# Minibinder variants against a bacterial single-stranded DNA-binding protein

The target is a bacterial single-stranded DNA-binding protein.

Target sequence: MASFVTDDFFLVSHMMDGLITGRLTGTPEHRSDRNRRPFMVARVRSEASDGTSIPVNVVAFDAQACEVLRNLIEGDAVALRGSFTPKVWIDRQEQPHPVLDVVAHQVMATPEFQDR

Starting binder: MRIKITMDEKALSKRDQAKVRRLRLMIKDSDVDPKDFEDYKFQLRIGLKWFGVNPKYVLIELVPAGQ

This is the structural model for those sequences.
């Protein structure tokens, strides 16, 4: 069945400010544009209402969002508020798969509720 | 429209209440189109589960802005 965050997959394709939740599928990475500003990238697996998962590519420029991401590891639960761009990724068998690109403006994560 | 989140404070631990308040704060400035509400609600309820909060004790409503 269709994805959970993108029950209306085609509506999400128009760049919307929204909320998505999931778990990290790797360690967030600090990156730096040599001419610009630092940012964080992360990968998240999000779950549709039918139990299927959608990969989410996360980028964050905001300092608070970056700081939260810096403290996370694979498996940590996150909630992301930001701008969504749906994409399609073609695998080695030439099959399309939905992927969601998110510019995260705000991030909530499990470690925020543990002692630093 | 905006999203209103209320919780059963008798049923939730203080730690779980803090998680709900953090989610409420994260989305408090959202201007939510009614057609998107069910997706938003689903994500909020899944988020509660991931953070260890039983969504049964949390009510999520779409309300007019200014209420």
């Amino acid at each position: 069945m269709a994805s959970f965050v993108t029950d209306d997959f085609f509506l999400v394709s128009h760049m919307m400010d929204g909320l998505i939740t999931g778990r990290l599928t790797g360690t967030p990475e600090h990156r730096s544009d040599r001419n610009r500003r630092p940012f964080m990238v992360a990968r998240v697996r999000s779950e549709a209402s039918d139990g299927t998962s959608i990969p989410v590519n996360v980028v964050a420029f905001d300092a608070q969002a970056c700081e939260v991401l810096r403290n996370l590891i694979e498996g940590d639960a996150v909630a992301l508020r930001g701008s969504f761009t749906p994409k399609v990724w073609i695998d080695r068998q030439e099959q399309p798969h939905p992927v969601l690109d998110v510019v995260a403006h705000q991030v909530m994560a499990t470690p925020e509720f543990q002692d630093r | 429209m905006r999203i209103k989140i209320t919780m059963d404070e008798k049923a939730l631990s203080k730690r779980d209440q803090a998680k709900v308040r953090r989610l409420r704060l994260m989305i408090k400035d959202s201007d939510v189109d009614p057609k998107d509400f069910e997706d938003y609600k689903f994500q909020l309820r899944i988020g509660l589960k991931w953070f260890g909060v039983n969504p049964k004790y949390v009510l999520i409503e779409l309300v007019p802005a200014g209420q």

Every structure and binding outcome here comes from computation, not experiment.

## 1. W50G

In the binder's second helix, Trp50 rests against target Gly22, Arg23 and Ala77. With W50G, the modelled interaction gets much stronger than in the starting design. Gly50 only grazes target Arg23 and Ala77, and binder Met26 loses a backbone hydrogen bond to target Gln106. The bulky indole may have kept the helix from seating properly. W50G is carried forward.

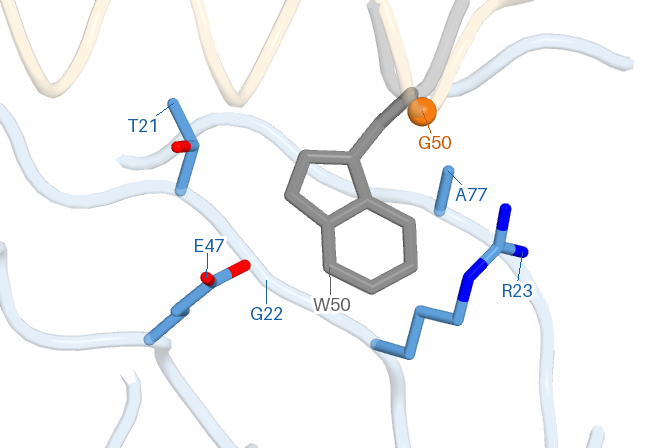
W50G near target Gly22, Arg23 and Ala77, with the old side chain gray, the new residue orange and target residues blue. The close-ups each come from a single predicted structure, whose polar contacts are dashed; the text goes by what most predictions agree on, which may be fewer bonds.

## 2. S30D, L44F

Binder loop residue Ser30 hydrogen-bonds to target Arg81, while Leu44 in helix 2 touches target Leu19. Predicted affinity is lower for this mutant than for the best design so far. Phe44 still meets Leu19, but Asp30 finds no lasting partner, and binder Asp29 loses its salt bridge to Arg81. Adjacent acids may unsettle the loop, though the larger ring could also contribute.

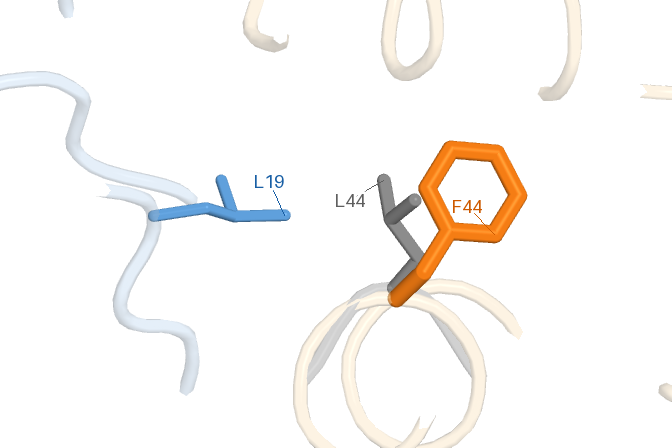
L44F beside target Leu19.

## 3. Q43K, I46L

In helix 2, Gln43 lies against target Ile20 and hydrogen-bonds with Thr21; binder Ile46 skims target Thr21 and Glu47. The pair is predicted to diminish binding sharply. Leu46 remains peripheral, while Lys43 bonds to the target's Leu19 backbone and holds Thr21 only through its own backbone. Lysine probably cannot replace an amide that both donates and accepts hydrogen bonds.

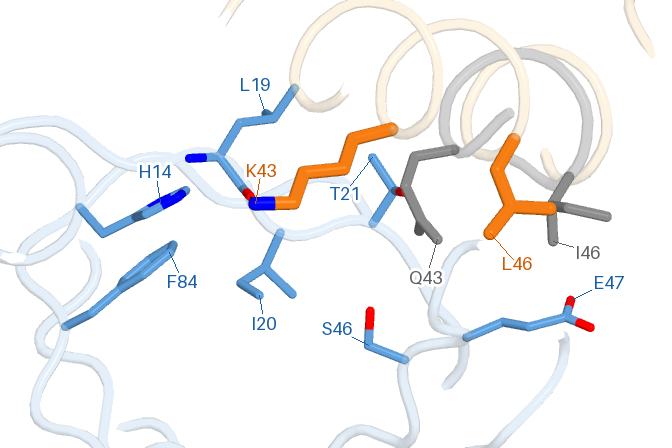
Q43K and I46L near target Leu19, Ile20, Thr21 and Glu47.

## 4. Y40W, F42N, G47N

Along helix 2, Tyr40 contacts target Leu19, Phe42 covers target Glu47 to Ser49, and the Gly47 backbone bonds to target Thr21. This mutant is expected to be a much weaker binder. No reliable bound arrangement emerges. Crowding at position 40 or 47 and loss of the ring at 42 are all plausible causes.

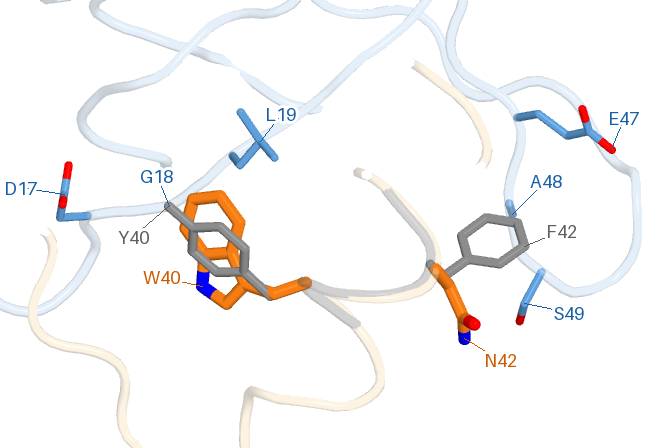
F42N and Y40W, overlaid on the earlier pose, near target Leu19 and Ala48.

## 5. R22N, M26G, L44M

In helix 1, Arg22 touches target Met108 and pairs with Glu112, while binder Met26 nestles among target Ala79 to Arg81 and Gln106 to Met108. Binder Leu44 meets target Leu19. The modelled interaction gets far weaker. The binder docks differently: Asn22 bonds to target Pro111 and Gln114, Gly26 bonds to the target's Val107 backbone, and Met44 reaches target Met108. Removing the Met26 side chain may cost an anchor, but that substitution is not isolated.

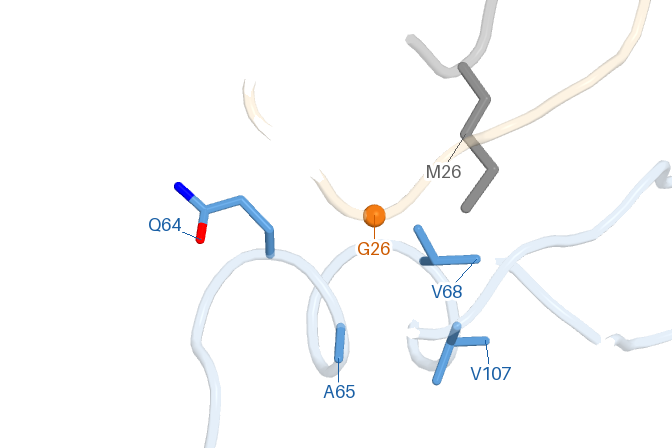
M26G near target Gln64 and Val107, with the old binder overlaid on the new pose.

## 6. A18I, L23D, Y40F

In helix 1, Ala18 has no regular partner and Leu23 leans on target Met108; binder Tyr40 touches target Leu19. Predicted affinity is much lower, and the mutant cannot be placed with confidence. A likely reason is that Asp23 brings a charge into a hydrophobic contact.

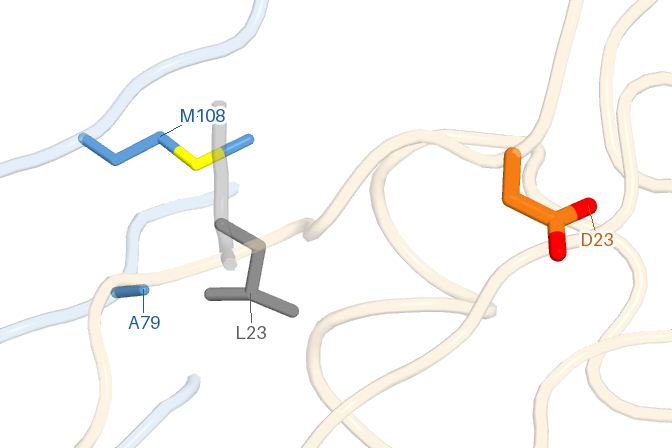
L23D, overlaid on the earlier pose, near target Ala79 and Met108.

## 7. S30M, F42H

Binder Ser30 hydrogen-bonds to target Arg81, and Phe42 lies over target Glu47 to Ser49. These substitutions are predicted to boost binding. Met30 spreads across target Gly18, Leu19 and Arg81, while His42 retains ring packing and bonds to the backbone of target Glu47 and Ala48. Added nonpolar burial, new hydrogen bonds or both could explain the gain. Both substitutions are kept.

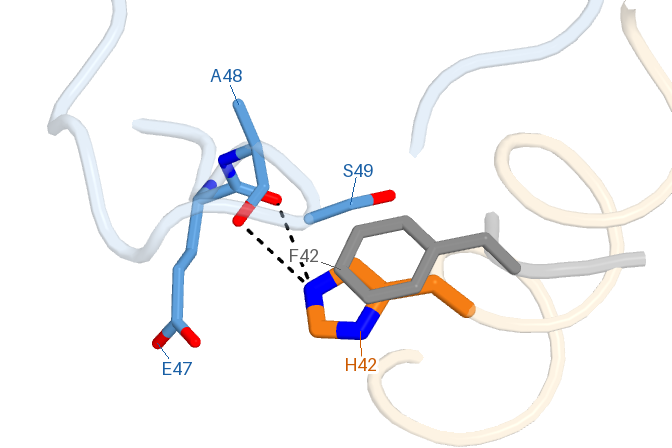
F42H beside target Glu47, Ala48 and Ser49.

## 8. I27M, D29A, M30I

Ile27 in helix 1 touches target Leu19. In the following loop, Asp29 pairs with target Arg81 and Met30 covers target Gly18, Leu19 and Arg81. Predicted affinity is about the same, so the mutant is not adopted. Met27 and Ile30 keep those partners, and Ala29 rests against Arg81. Nonpolar packing seems sufficient here without the salt bridge.

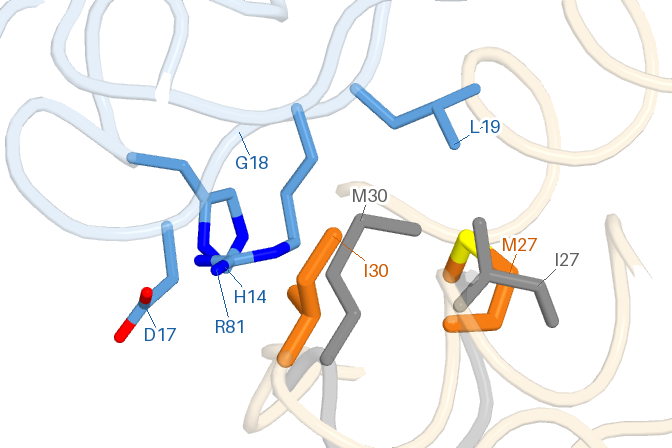
M30I and I27M near target Gly18, Leu19 and Arg81.

## 9. L25N

Leu25, in helix 1, makes no consistent target contact. L25N leaves the modelled interaction essentially unchanged and is set aside. Asn25 has no partner either, which probably explains the tolerance.

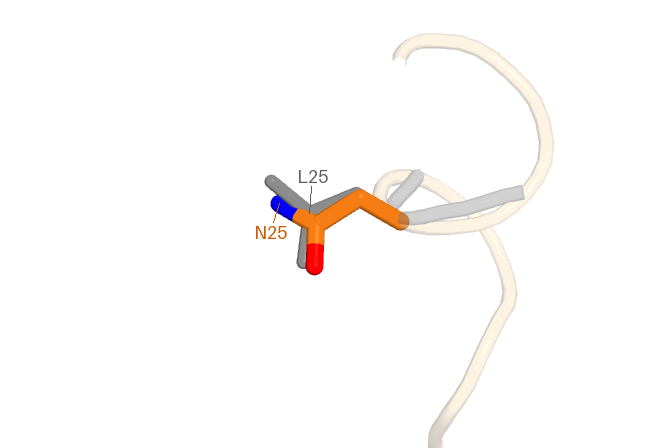
L25N, with no target residue close enough to draw.

## 10. L25N, I27V, I46N

Binder Leu25 sits clear of the interface, Ile27 contacts target Leu19, and Ile46 brushes target Thr21 and Glu47. The triple mutant is expected to be a stronger binder and becomes the best design so far. Asn25 just reaches target Gln106, while Val27 and Asn46 keep their predecessors' contacts. These small differences do not explain the gain. Since L25N alone is neutral, the other substitutions or the combination presumably matter.

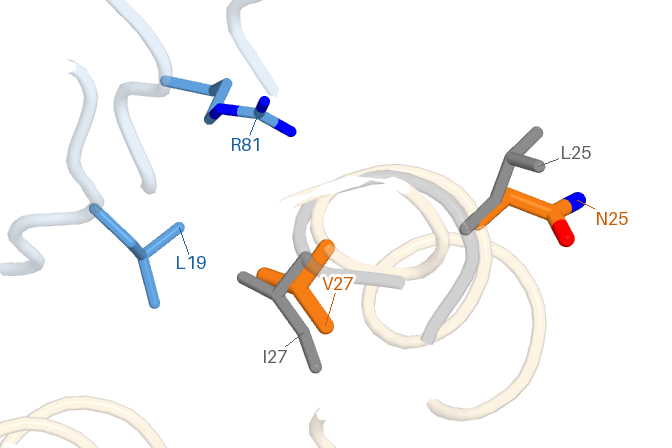
I27V and L25N with target Leu19 and Arg81.

## 11. Y40T

Binder Tyr40 now lies against target Gly18 and Leu19. Predicted affinity holds about level with Y40T, which is not kept. Thr40 loses those contacts, while the binder's Gly47 backbone gains a hydrogen bond to target Thr21. Either the ring contributes little or that bond compensates.

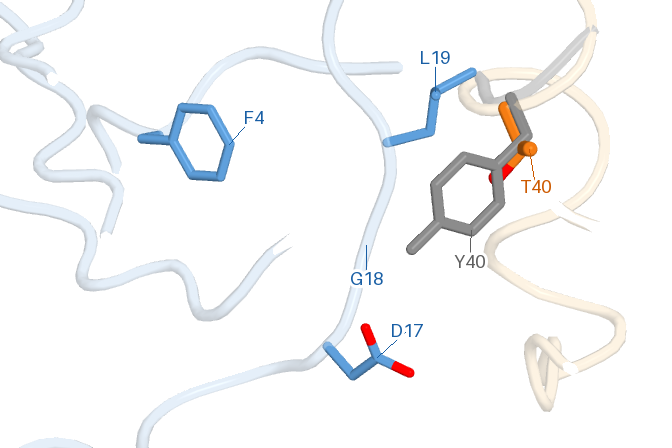
Y40T near target Gly18 and Leu19.

## 12. R15F, N46S, F51T

Arg15 in helix 1 forms a salt bridge with target Asp115. In helix 2, Asn46 grazes target Thr21 and Glu47, and Phe51 sits among target Ala77 to Ala79 and Met108 to Thr110. Together, the substitutions are predicted to diminish binding greatly. Phe15 has no steady partner, Ser46 stays marginal, and Thr51 scarcely reaches Ala77 and Met108. Uncovering this largely hydrophobic patch probably hurts, as may losing the salt bridge.

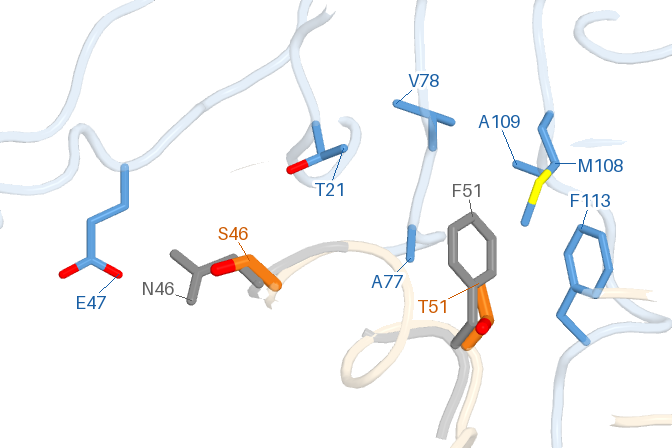
F51T and N46S near target Thr21, Ala77 and Met108.

## 13. Y40T, H42F, L59I

Binder Tyr40 touches target Gly18 and Leu19, His42 bonds to the backbone of target Glu47 and Ala48, and Leu59, in the binder's second strand, has no stable target contact. The modelled interaction hardly changes, and the best design so far stands. Phe42 covers target Glu47 to Ser49, Thr40 and Ile59 lack partners, and binder Gly47 again bonds to target Thr21. The histidine's hydrogen bonds appear dispensable in this setting.

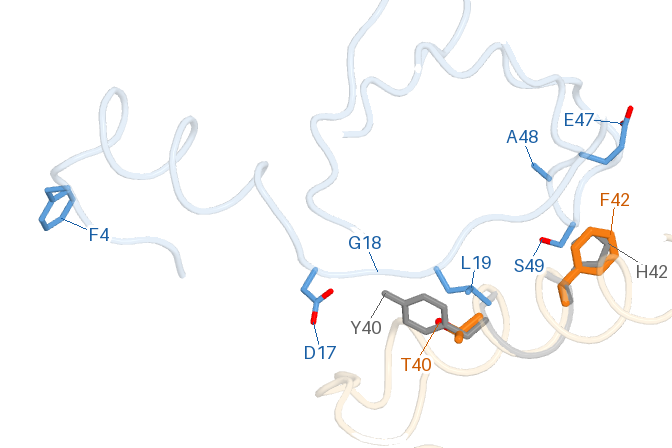
H42F and Y40T near target Leu19, Glu47, Ala48 and Ser49.

## 14. K19F, Q43V, F51L

Lys19 in helix 1 touches target Phe113 and pairs with Asp115. Binder Gln43 bonds to target Thr21, Ser46 and Glu47, and binder Phe51 fills the patch around target Ala77 and Met108. Predicted affinity is far lower, with no dependable model of the complex. Valine cannot form glutamine's side-chain hydrogen bonds, though the lost charge and lost aromatic ring may matter too.

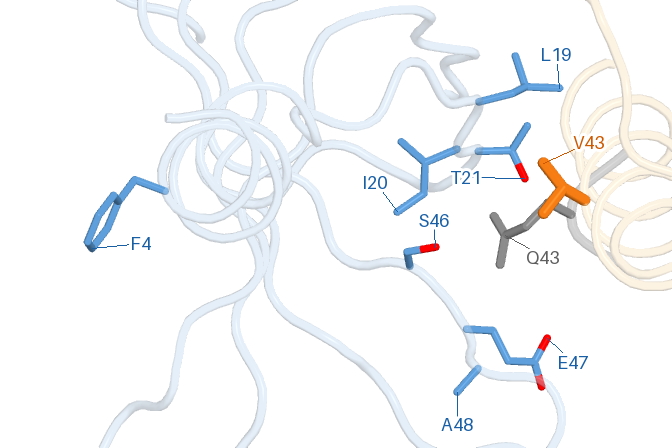
Q43V near target Thr21, Ser46 and Glu47.

## 15. R22L

Binder Arg22 engages the target through a hydrogen bond to the Val107 backbone, a salt bridge with Glu112, and packing against Met108 and Phe113. The mutant is expected to bind about equally well and is not carried forward. Leu22 retains only Met108, suggesting that the polar contacts bring little net benefit. This also hints that losing Arg22 is not the main problem in mutant 5.

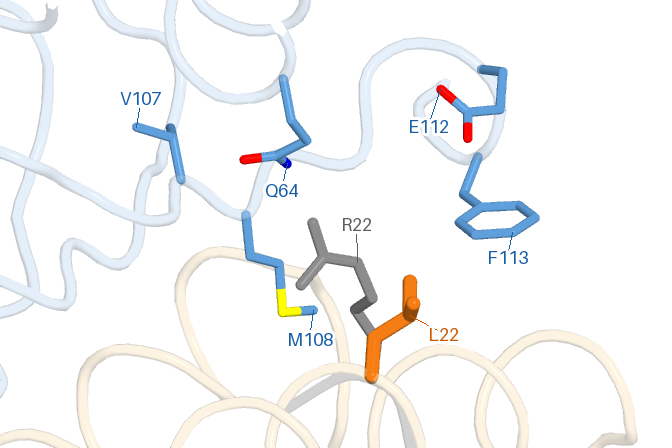
R22L near target Val107, Met108, Glu112 and Phe113.

## 16. M26E, M30I, L44Y

Binder Met26 lies across the target strands carrying Ala79 and Met108. Binder Met30 covers target Gly18, Leu19 and Arg81, and binder Leu44 also meets Leu19. The modelled interaction gets much weaker, and no convincing pose remains. Because M30I is tolerated in mutant 8, a buried charge at 26 or excess bulk at 44 is the likelier cause.

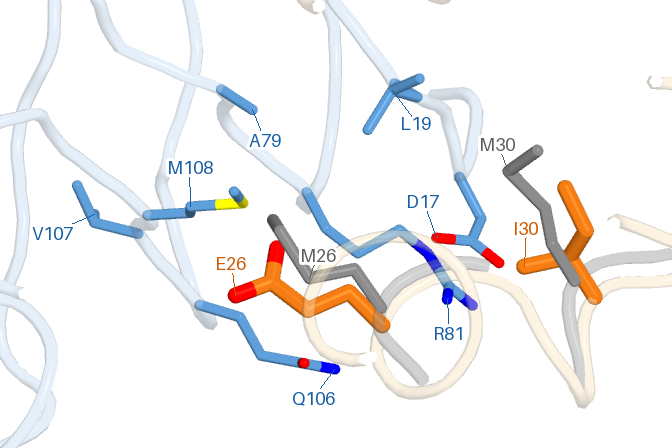
M26E and M30I, overlaid on the earlier pose, near target Leu19, Ala79, Arg81 and Met108.

## 17. K28A, Y40T

Binder loop residue Lys28 has no persistent partner, while Tyr40 contacts target Gly18 and Leu19. Predicted affinity is similar, and neither substitution is retained. Neither new side chain engages the target, and binder Gly47 bonds to target Thr21. The match with Y40T alone suggests that Lys28 matters little.

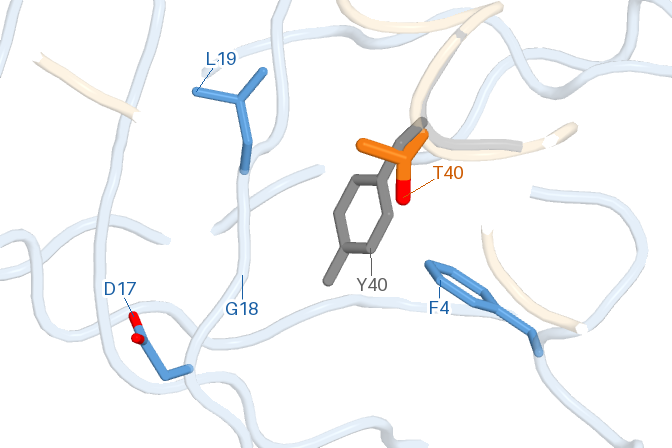
Y40T alongside target Phe4, Asp17, Gly18 and Leu19.

## 18. K35F, H42T, Q43S

In helix 2, Lys35 brushes target Phe9, His42 engages target Glu47 to Ser49, and Gln43 links target Thr21 with Ser46 and Glu47. This mutant is expected to be a weaker binder. Phe35 makes no lasting contact, Thr42 keeps only Ser49, and Ser43 bonds only to Thr21. The shorter side chains at 42 and 43 probably cannot span both target strands.

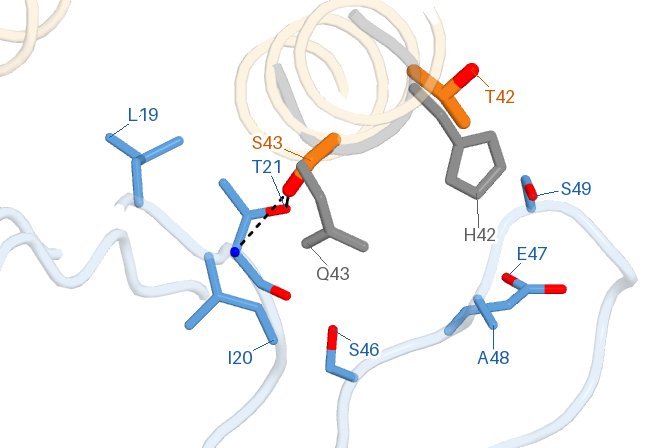
Q43S and H42T near target Thr21, Ser46, Glu47 and Ser49.

## 19. Y40H

Y40H replaces the binder ring resting on target Gly18 and Leu19. The modelled interaction stays about as strong, and tyrosine is retained. His40 touches Leu19, and binder Gly47 gains its bond to target Thr21. Position 40 again seems to accept a smaller residue.

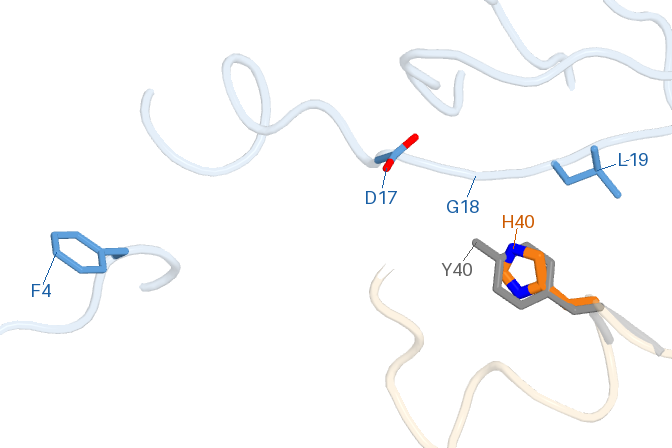
Y40H near target Gly18 and Leu19.

## Final design and target preferences

The overall best is mutant 10, carrying L25N, I27V, S30M, F42H, I46N and W50G. Its complex is confidently modelled, and its predicted affinity is far higher than the starting design's.

Final binder: MRIKITMDEKALSKRDQAKVRRLRNMVKDMDVDPKDFEDYKHQLRNGLKGFGVNPKYVLIELVPAGQ

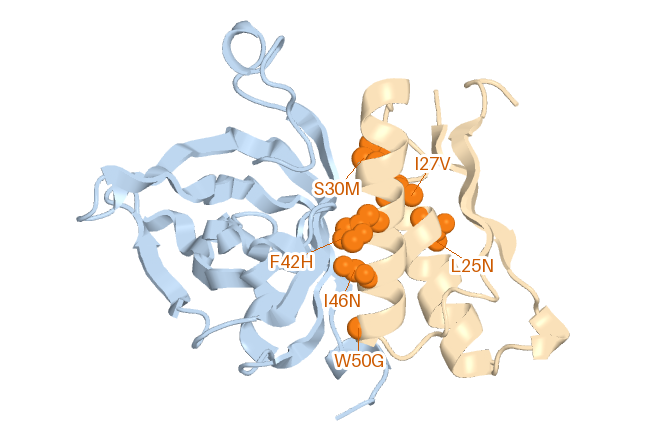
The final complex, with the target pale blue, the binder pale orange and side chains that differ from the start as orange spheres.

The predictions favor hydrophobic cover over the target's strands: binder Leu23, Met26 and Phe51 around target Ala79 and Met108, and moderately sized nonpolar residues at 27, 30 and 44 around target Leu19. Beside these, they favor glutamine at 43 to hydrogen-bond with target Thr21, Ser46 and Glu47, and a histidine or phenylalanine ring at 42. These preferences are inferred from combined substitutions; the clearest isolated one is glycine over tryptophan at 50.

Binder positions 25, 28 and 40 tolerate some change, and the salt bridges at 22 and 29 each appear optional. The predictions disfavor designs that put acids at 23, 26 or 30, aromatic bulk at 44, or smaller side chains at 26, 43 or 51.